The problem at this site is to cover a largely helical surface where aromatic and aliphatic side chains lie among charged ones, burying the nonpolar groups without stranding the polar ones. The target is a low molecular weight phosphotyrosine protein phosphatase from Glossina, and the binder is an 89-residue minibinder. Every structure and binding outcome here is a model's prediction, and none comes from an assay.

Target sequence: MRCIKILFVCQGNTCRSPMAETIMKSYCRELELSWIIDSAALRSWNVGRCPDERCLKIFEENHLSTEHYARMLNWEDFQTFDYIICMDESNVNELKAMSQMVGETCKAQVQHLALYLFDKDEKMIKDPFCTFGLTGFRRTFDQISCCCRRLLIVIHYCEHHAFRLVWNSICKYLSLPTFLNPKPETKSTDL

Starting binder, the first parent: VRLFDRIFSEEDEEFAGMNFEEAQELRKKIMKRIAKVIKKLKKVDPNSEEGKKLKAELRELAKELLRLLQYMPIALSDEEFEEEMAALD

A model of the two together, with the target as the first chain:
């Protein structure tokens, strides 16, 4: 089985993307998947900082922890990671533009996480940074948990060509991102 | 795990006690309905009232498929998917 590499991205890398990284790592541990999960920032504002104190509190409540420090997204990430996932539509165009600038060497498929809410009314994973107390952070945590679970399942099964075609047909009609063929060195049948 | 089920609701009991063969039959049923809805969507204006209703049904079926797949830890064979996707070629 090949090792899937996923990079979660938000503006500052102290709230939403460390949540997604931490949650997805916990799912991979539970499912015994040897995937590589990381997170990064679109902006330099918080480089070197640990996650927001409120984010760390929510992790503690859920028996999770992290040693992550904020870092900038870089051009190598587009060649290293299979998926670069921003939080919602607000950042997806910037990431797609960066992917296009990398060109044919880009390995990463760009998506945004909020698509996996599958909700006709709720299409955003809002930045909780300016909210008061922990309520906004708990809601964000719950949204990200649901989306990460669905994303993991879809990525896992889309490693199979036939399932990927079915899923892409669904995506066409639901305005979801389609999954591309994996790069040559990622075939699970090379044994 | 309690985190996996926090958002989906109490209806997760619907899959409790289901063996692998029962889960496989339910998945095939869901995928057959998905294929039927997609066939109908190909024949209508997606922005019409019928198209909107078909997209809503497809969204619910996709959510149900993902809920079921999270309770099937064993990978499905490519042969089974290829047979279900016979219209792909």
């Amino acid at each position: 089985m090949r090792c899937i590499k996923i990079l979660f991205v938000c503006q500052g890398n102290t709230c939403r993307s460390p949540m997604a990284e931490t949650i997805m790592k916990s799912y991979c541990r539970e499912l015994e998947l040897s995937w590589i999960i990381d997170s990064a920032a679109l902006r330099s504002w918080n480089v070197g900082r640990c996650p927001d104190e409120r984010c760390l509190k929510i992790f503690e409540e859920n028996h999770l922890s992290t040693e992550h420090y904020a870092r900038m997204l870089n051009w190598e990430d587009f060649q290293t990671f299979d998926y670069i996932i921003c939080m919602d539509e607000s950042n997806v165009n910037e990431l797609k533009a960066m992917s296009q600038m990398v060109g044919e060497t880009c390995k990463a498929q760009v998506q945004h996480l909020a698509l996996y809410l599958f909700d006709k009314d709720e299409k955003m994973i809002k930045d909780p940074f300016c909210t008061f107390g922990l309520t906004g952070f708990r809601r964000t945590f719950d949204q990200i948990s649901c989306c990460c679970r669905r994303l993991l399942i879809v990525i896992h099964y889309c490693e199979h060509h036939a399932f990927r075609l079915v899923w892409n047909s669904i995506c066409k009609y639901l305005s979801l991102p389609t999954f591309l063929n994996p790069k040559p060195e990622t075939k699970s049948t090379d044994l | 795990v309690r985190l996996f089920d926090r958002i989906f609701s109490e209806e997760d009991e619907e899959f409790a006690g289901m063996n692998f063969e029962e889960a496989q039959e339910l998945r095939k049923k869901i995928m057959k309905r998905i294929a039927k809805v997609i066939k109908k969507l190909k024949k209508v204006d997606p922005n019409s009232e019928e198209g909107k209703k078909l997209k809503a049904e497809l969204r619910e079926l996709a959510k149900e498929l993902l809920r079921l797949l999270q309770y099937m830890p064993i990978a499905l064979s490519d042969e089974e998917f290829e047979e279900e996707m016979a219209a792909l070629d």

Replacements always refer to the binder, and the residues they contact belong to the target.

Round 1 is Leu69Val/Ala75Glu. Leu69, in helix 3, rests against Ile153, Tyr157 and Phe163, while loop residue Ala75 grazes His156. What the pair does to predicted binding is weaken it. Val69 no longer reaches Phe163 and Glu75 finds no lasting partner, so the shorter branch may underfill this hydrophobic patch.

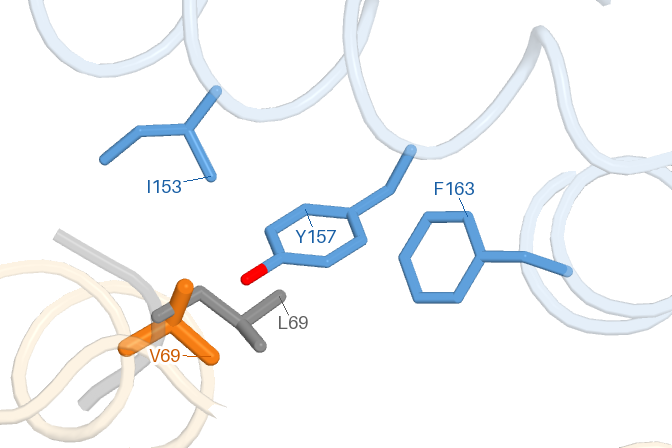
Leu69Val beside Ile153, Tyr157 and Phe163, with the old side chain gray, the new one orange and target residues blue. Each close-up shows one of several predicted models, with close polar atoms joined by dashes; some don't hold up in repeat predictions, and the text doesn't count them.

Round 2 is Leu3Lys/Ile38Val. Leu3, in helix 1, brushes Tyr27, and Ile38, in helix 2, lies against Ser169, Ile170 and Tyr173. Under these replacements, modelled binding is essentially unaffected. Lys3 makes no stable contact and Val38 only skims Ser169 and Tyr173, suggesting that neither position carries much in this parent.

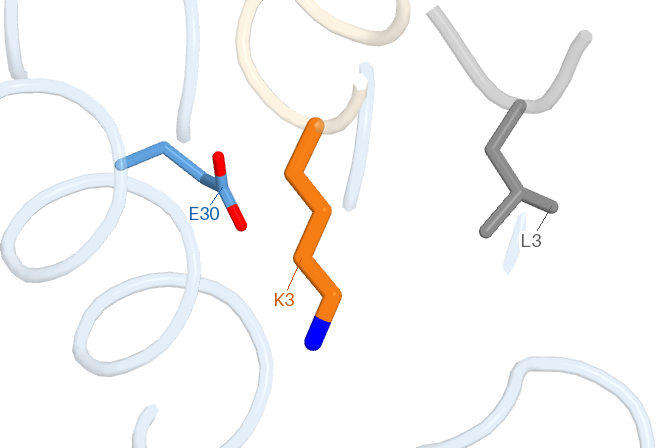
Leu3Lys near Glu30, with the old binder overlaid on the new pose.

Round 3 is Leu3Gln/Gln70Met, again changing the residue that brushes Tyr27, along with a helix 3 glutamine touching Ile153. The pair seems not to matter for predicted binding. Gln3 grazes Glu30, and Met70 spreads across Arg149, Arg150 and Ile153, added contact that brings no evident gain.

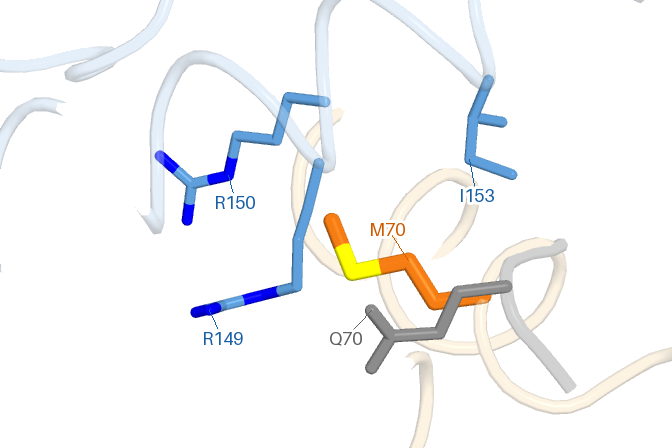
Gln70Met with Arg149, Arg150 and Ile153.

Round 4 is Lys42Asp/Ile74Leu/Ser77Pro. Lys42, in helix 2, lightly touches Tyr173; in the loop after helix 3, Ile74 grazes Tyr157 and Ser77 has no regular partner. Where these replacements are made, computed affinity climbs, and the variant becomes the parent. Asp42 forms a salt bridge with Lys172 and a hydrogen bond to Tyr173. Leu74 settles against Leu31, Leu33 and His156, Pro77 meets His160, and Ala75 gains a backbone hydrogen bond to His156. Better charge pairing and a better seated loop are both plausible causes.

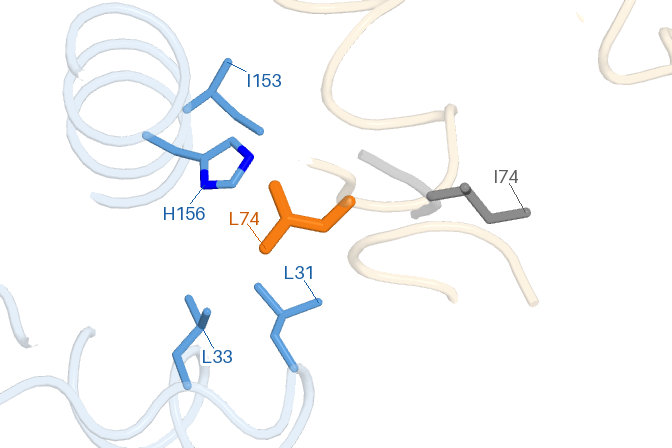
Ile74Leu among Leu31, Leu33, Ile153 and His156, with the old binder overlaid on the new pose.

Round 5 is Arg59Tyr/Ala62Phe/Leu74Ser. In helix 3, Arg59 leans on Leu174 and Ala62 just reaches Phe118, Ile170 and Leu174; Leu74 holds its new loop contacts. The affinity prediction points down, and the parent stays. Tyr59 hydrogen-bonds to the Phe118 backbone and Phe62 fits against Phe118, Trp167 and their neighbours, but Ser74 keeps only a trace of Leu31. Leu69 also loses Phe163, so a loosened loop or a crowded helix could be responsible.

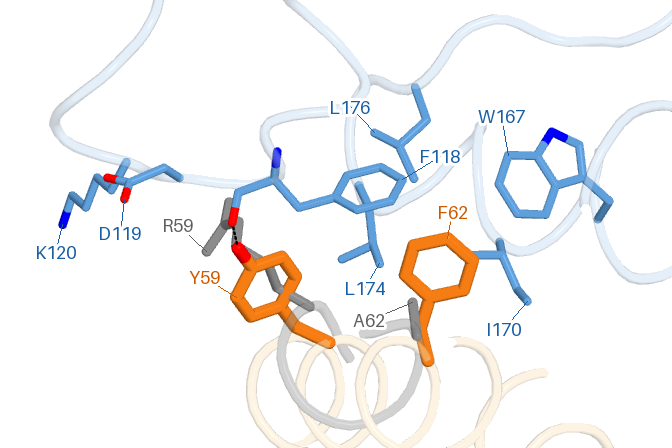
Ala62Phe and Arg59Tyr near Phe118, Trp167, Ile170 and Leu174.

Round 6 is Glu11Met/Met85Ala. Loop residue Glu11 has no settled contact, and Met85, in helix 4, touches Ala162 and Phe163. The expected effect on binding is to leave it about as is. Met11 stays unengaged and Ala85 retains Ala162, so a long side chain at 85 appears dispensable.

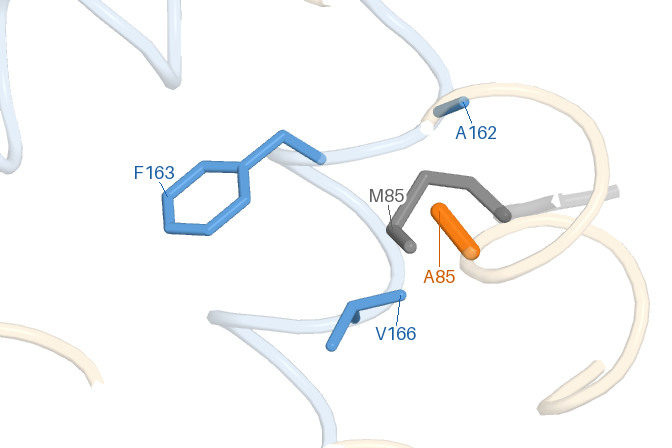
Met85Ala beside Ala162, Phe163 and Val166.

Round 7 is Phe4Glu/Arg59Gln/Gln70Met. Phe4, in helix 1, lies among Tyr27, Leu31, Arg149 and Ile153. Arg59 touches Leu174, and Gln70 meets Ile153 and hydrogen-bonds to Arg149. Under this set, predicted binding is little changed. Gln59 and Met70 keep the nonpolar contacts, but Glu4 lets go of the target. The contacts do not explain why losing the ring is tolerated.

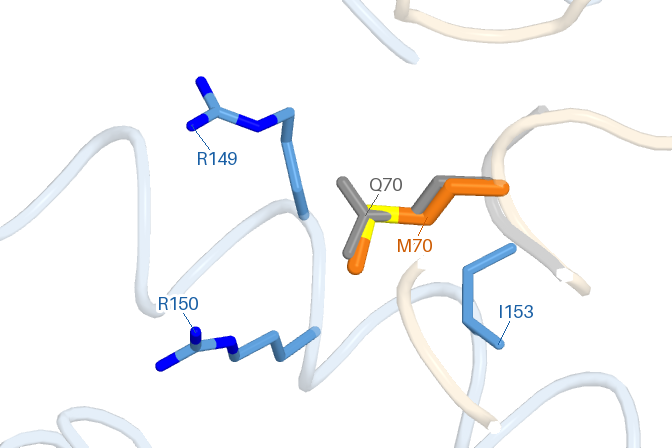
Gln70Met against Arg149, Arg150 and Ile153.

Round 8 is Phe4Trp/Ile7Gln, changing that same ring and a helix 1 isoleucine resting on Tyr27 and Arg149. The pair seems to help modelled binding and is carried forward into the parent. Trp4 keeps the phenylalanine's partners, adds Leu152 and makes a backbone hydrogen bond to Glu30. Gln7 hydrogen-bonds to Arg149, while Arg2 and Leu3 engage Glu30 and Tyr27. A broader ring and a polar partner for the arginine may together seat helix 1 better, though their shares are unknown.

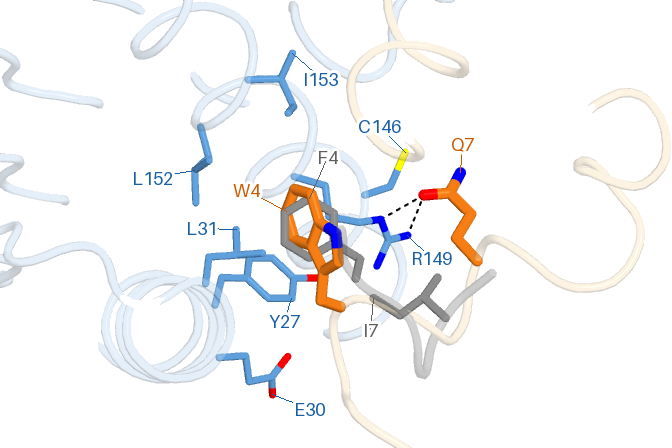
Phe4Trp and Ile7Gln with Tyr27, Glu30, Leu31, Arg149, Leu152 and Ile153.

Round 9 is Arg2Thr/Leu3Phe/Gln70Glu. Arg2 lies along Glu30, Leu3 now contacts Ile23, Tyr27 and Phe141, and Gln70 touches Arg149 and Ile153. With these replacements, predicted affinity slips. Thr2 makes only glancing contact, and Glu70 forms salt bridges with Arg149 and Arg150. Phe3 takes over the site of Trp4, which loses Tyr27, Arg149 and Leu152, suggesting that the rings compete.

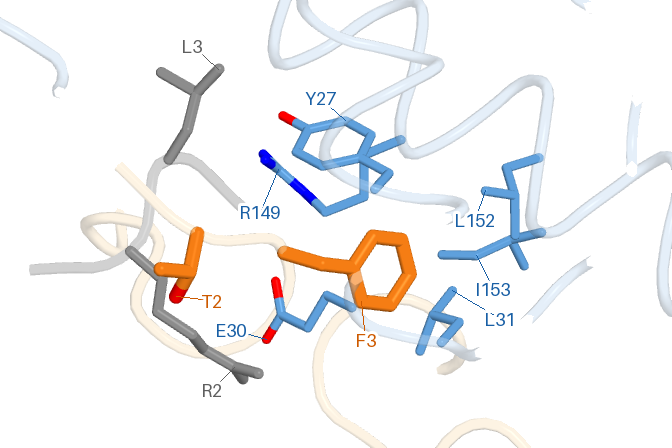
Leu3Phe and Arg2Thr near Tyr27, Glu30, Leu31 and Arg149, with the old binder overlaid on the new pose.

Round 10 is Leu3Phe/Ser9Gln/Pro73Gly. Leu3 starts from the same contacts, while Ser9 in helix 1 and Pro73 in the loop have no persistent ones. Computed affinity comes out lower. Gln9 and Gly73 remain unengaged, and Phe3 again displaces Trp4. The repeat points toward Phe3, although glycine might also loosen the loop.

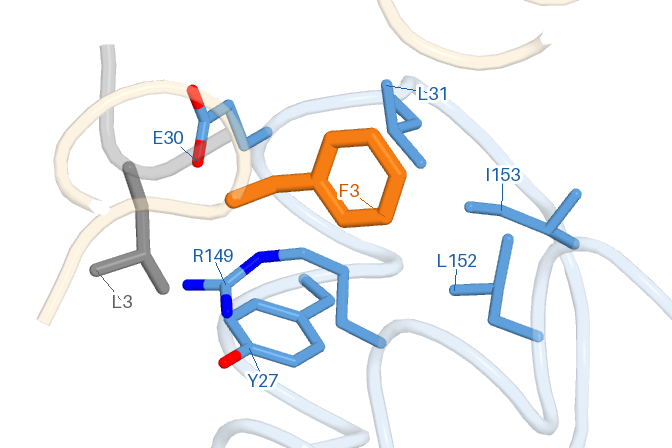
Leu3Phe among Tyr27, Leu31, Arg149, Leu152 and Ile153, with the old binder overlaid on the new pose.

Round 11 is Leu3Phe/Gln70Glu, changing the leucine by Tyr27 and the glutamine by Arg149 while keeping Arg2. Their predicted effect is to weaken binding. Glu70 pairs with Arg150, but Phe3 moves in again, and Trp4 loses Tyr27 and its backbone hydrogen bond to Glu30. Phe3 is the common thread and likeliest cause, though it is never tested alone.

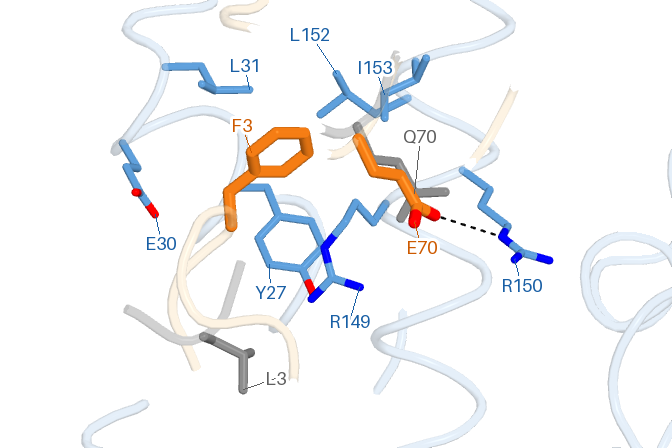
Leu3Phe and Gln70Glu with Tyr27, Glu30, Arg149, Arg150 and Ile153, with the old binder overlaid on the new pose.

Round 12 is Leu65Arg/Leu69Phe/Phe81Tyr. All three original residues touch Phe163. Leu69 also meets Ile153 and Tyr157, and Phe81, in helix 4, meets Tyr157 and His160. Under this set, modelled binding is far worse. Arg65 and Phe69 keep the old partners, but Tyr81 retains only Tyr157, and binder Met31 loses Phe163. Charge, bulk and a hydroxyl together probably disturb a snug nonpolar cluster.

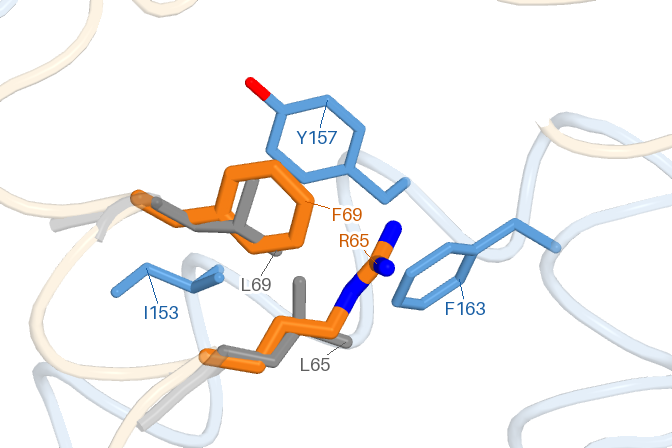
Leu69Phe and Leu65Arg beside Ile153, Tyr157 and Phe163.

Round 13 is Gln7Met/Leu58Phe/Met85Leu. Gln7 hydrogen-bonds to Arg149, Leu58 in helix 3 sits against Ile170 and Leu174, and Met85 touches Ala162 and Phe163. The set seems to hurt predicted binding badly. Met7 reaches Ser145 and bonds to Arg149 only through backbone, while Leu85 keeps the old contacts. Phe58 trades Leu174 for Tyr173, to which Asp42 loses its backbone hydrogen bond. Crowding there, or loss of the glutamine amide, could account for the drop.

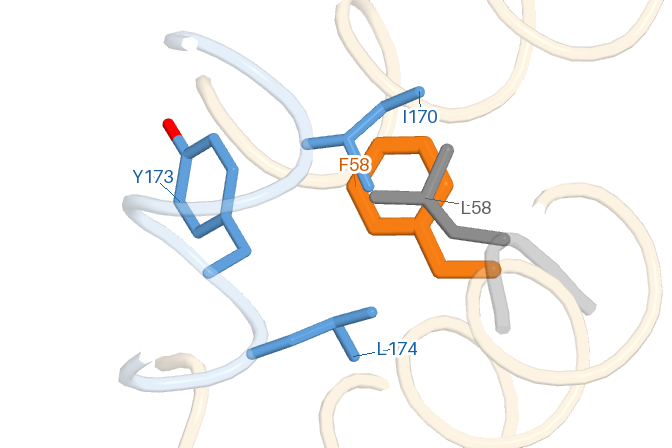
Leu58Phe with Ile170, Tyr173 and Leu174.

Round 14 is Asp42Glu/Ala62Val/Phe81Tyr. Asp42 hydrogen-bonds to Tyr173, Ala62 touches Phe118, and Phe81 lies against Tyr157, His160 and Phe163. Where these are replaced, expected affinity falls. Glu42 and Tyr81 make only faint contact, and Val62 gains Trp167 as binder Leu66 loses it. Even conservative changes appear able to spoil the fit.

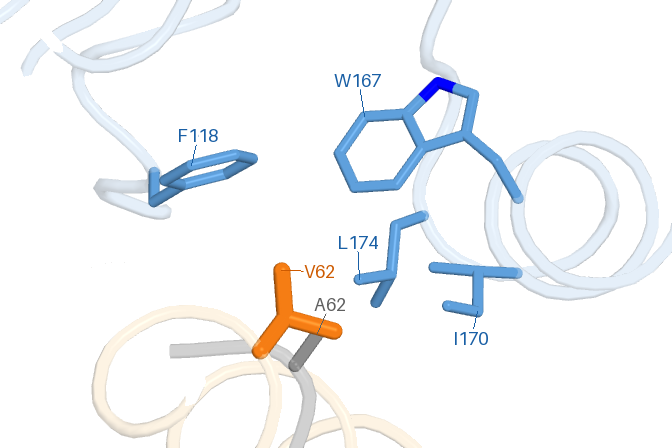
Ala62Val near Phe118, Trp167, Ile170 and Leu174.

Round 15 is Asp42Tyr/Arg59Pro/Phe81Leu, changing the hydrogen-bond partner of Tyr173, the arginine on Leu174 and the ring beside Phe163. Predicted affinity is sharply down. Tyr42 only grazes Tyr173, and Leu81 gives up His160 and Phe163. Pro59 still touches Leu174, but proline lacks a backbone NH and may distort helix 3, compounding those losses.

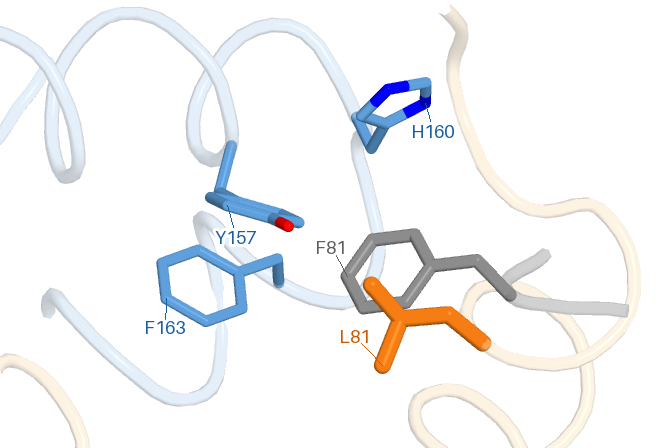
Phe81Leu beside Tyr157, His160 and Phe163.

The best design overall is the round 8 parent, carrying Phe4Trp/Ile7Gln/Lys42Asp/Ile74Leu/Ser77Pro. It is predicted to bind better than the start, with a confidently modelled interface.

Final binder: VRLWDRQFSEEDEEFAGMNFEEAQELRKKIMKRIAKVIKKLDKVDPNSEEGKKLKAELRELAKELLRLLQYMPLALPDEEFEEEMAALD

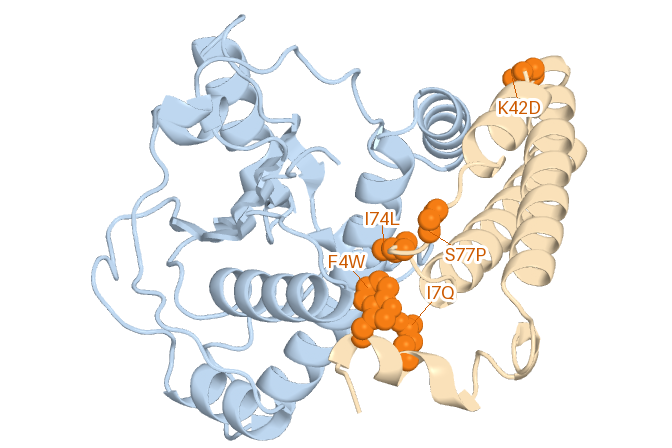
The whole final complex, with the target pale blue, the binder pale orange and side chains that differ from the start as orange spheres.

The predictions favor a mostly hydrophobic face edged with polar partners. Helix 1 does best with leucine at 3, tryptophan at 4 between the target's Tyr27 and Leu152, and glutamine at 7 for Arg149. Around the target's Tyr157 and Phe163, the preferred set is leucine at 65, 69 and 74 and phenylalanine at 81. Near its Ile170 and Tyr173, the preference is leucine at 58, alanine at 62 and a short acid at 42. Positions 38, 70 and 85 accept some variation.

Since every replacement comes in company, the cautions are inferences: avoid a competing ring at 3, extra bulk at 58 or 62, charge at 65, proline within helix 3, and changes to Asp42 or Phe81. In these models, new contacts tend not to pay when they displace existing ones.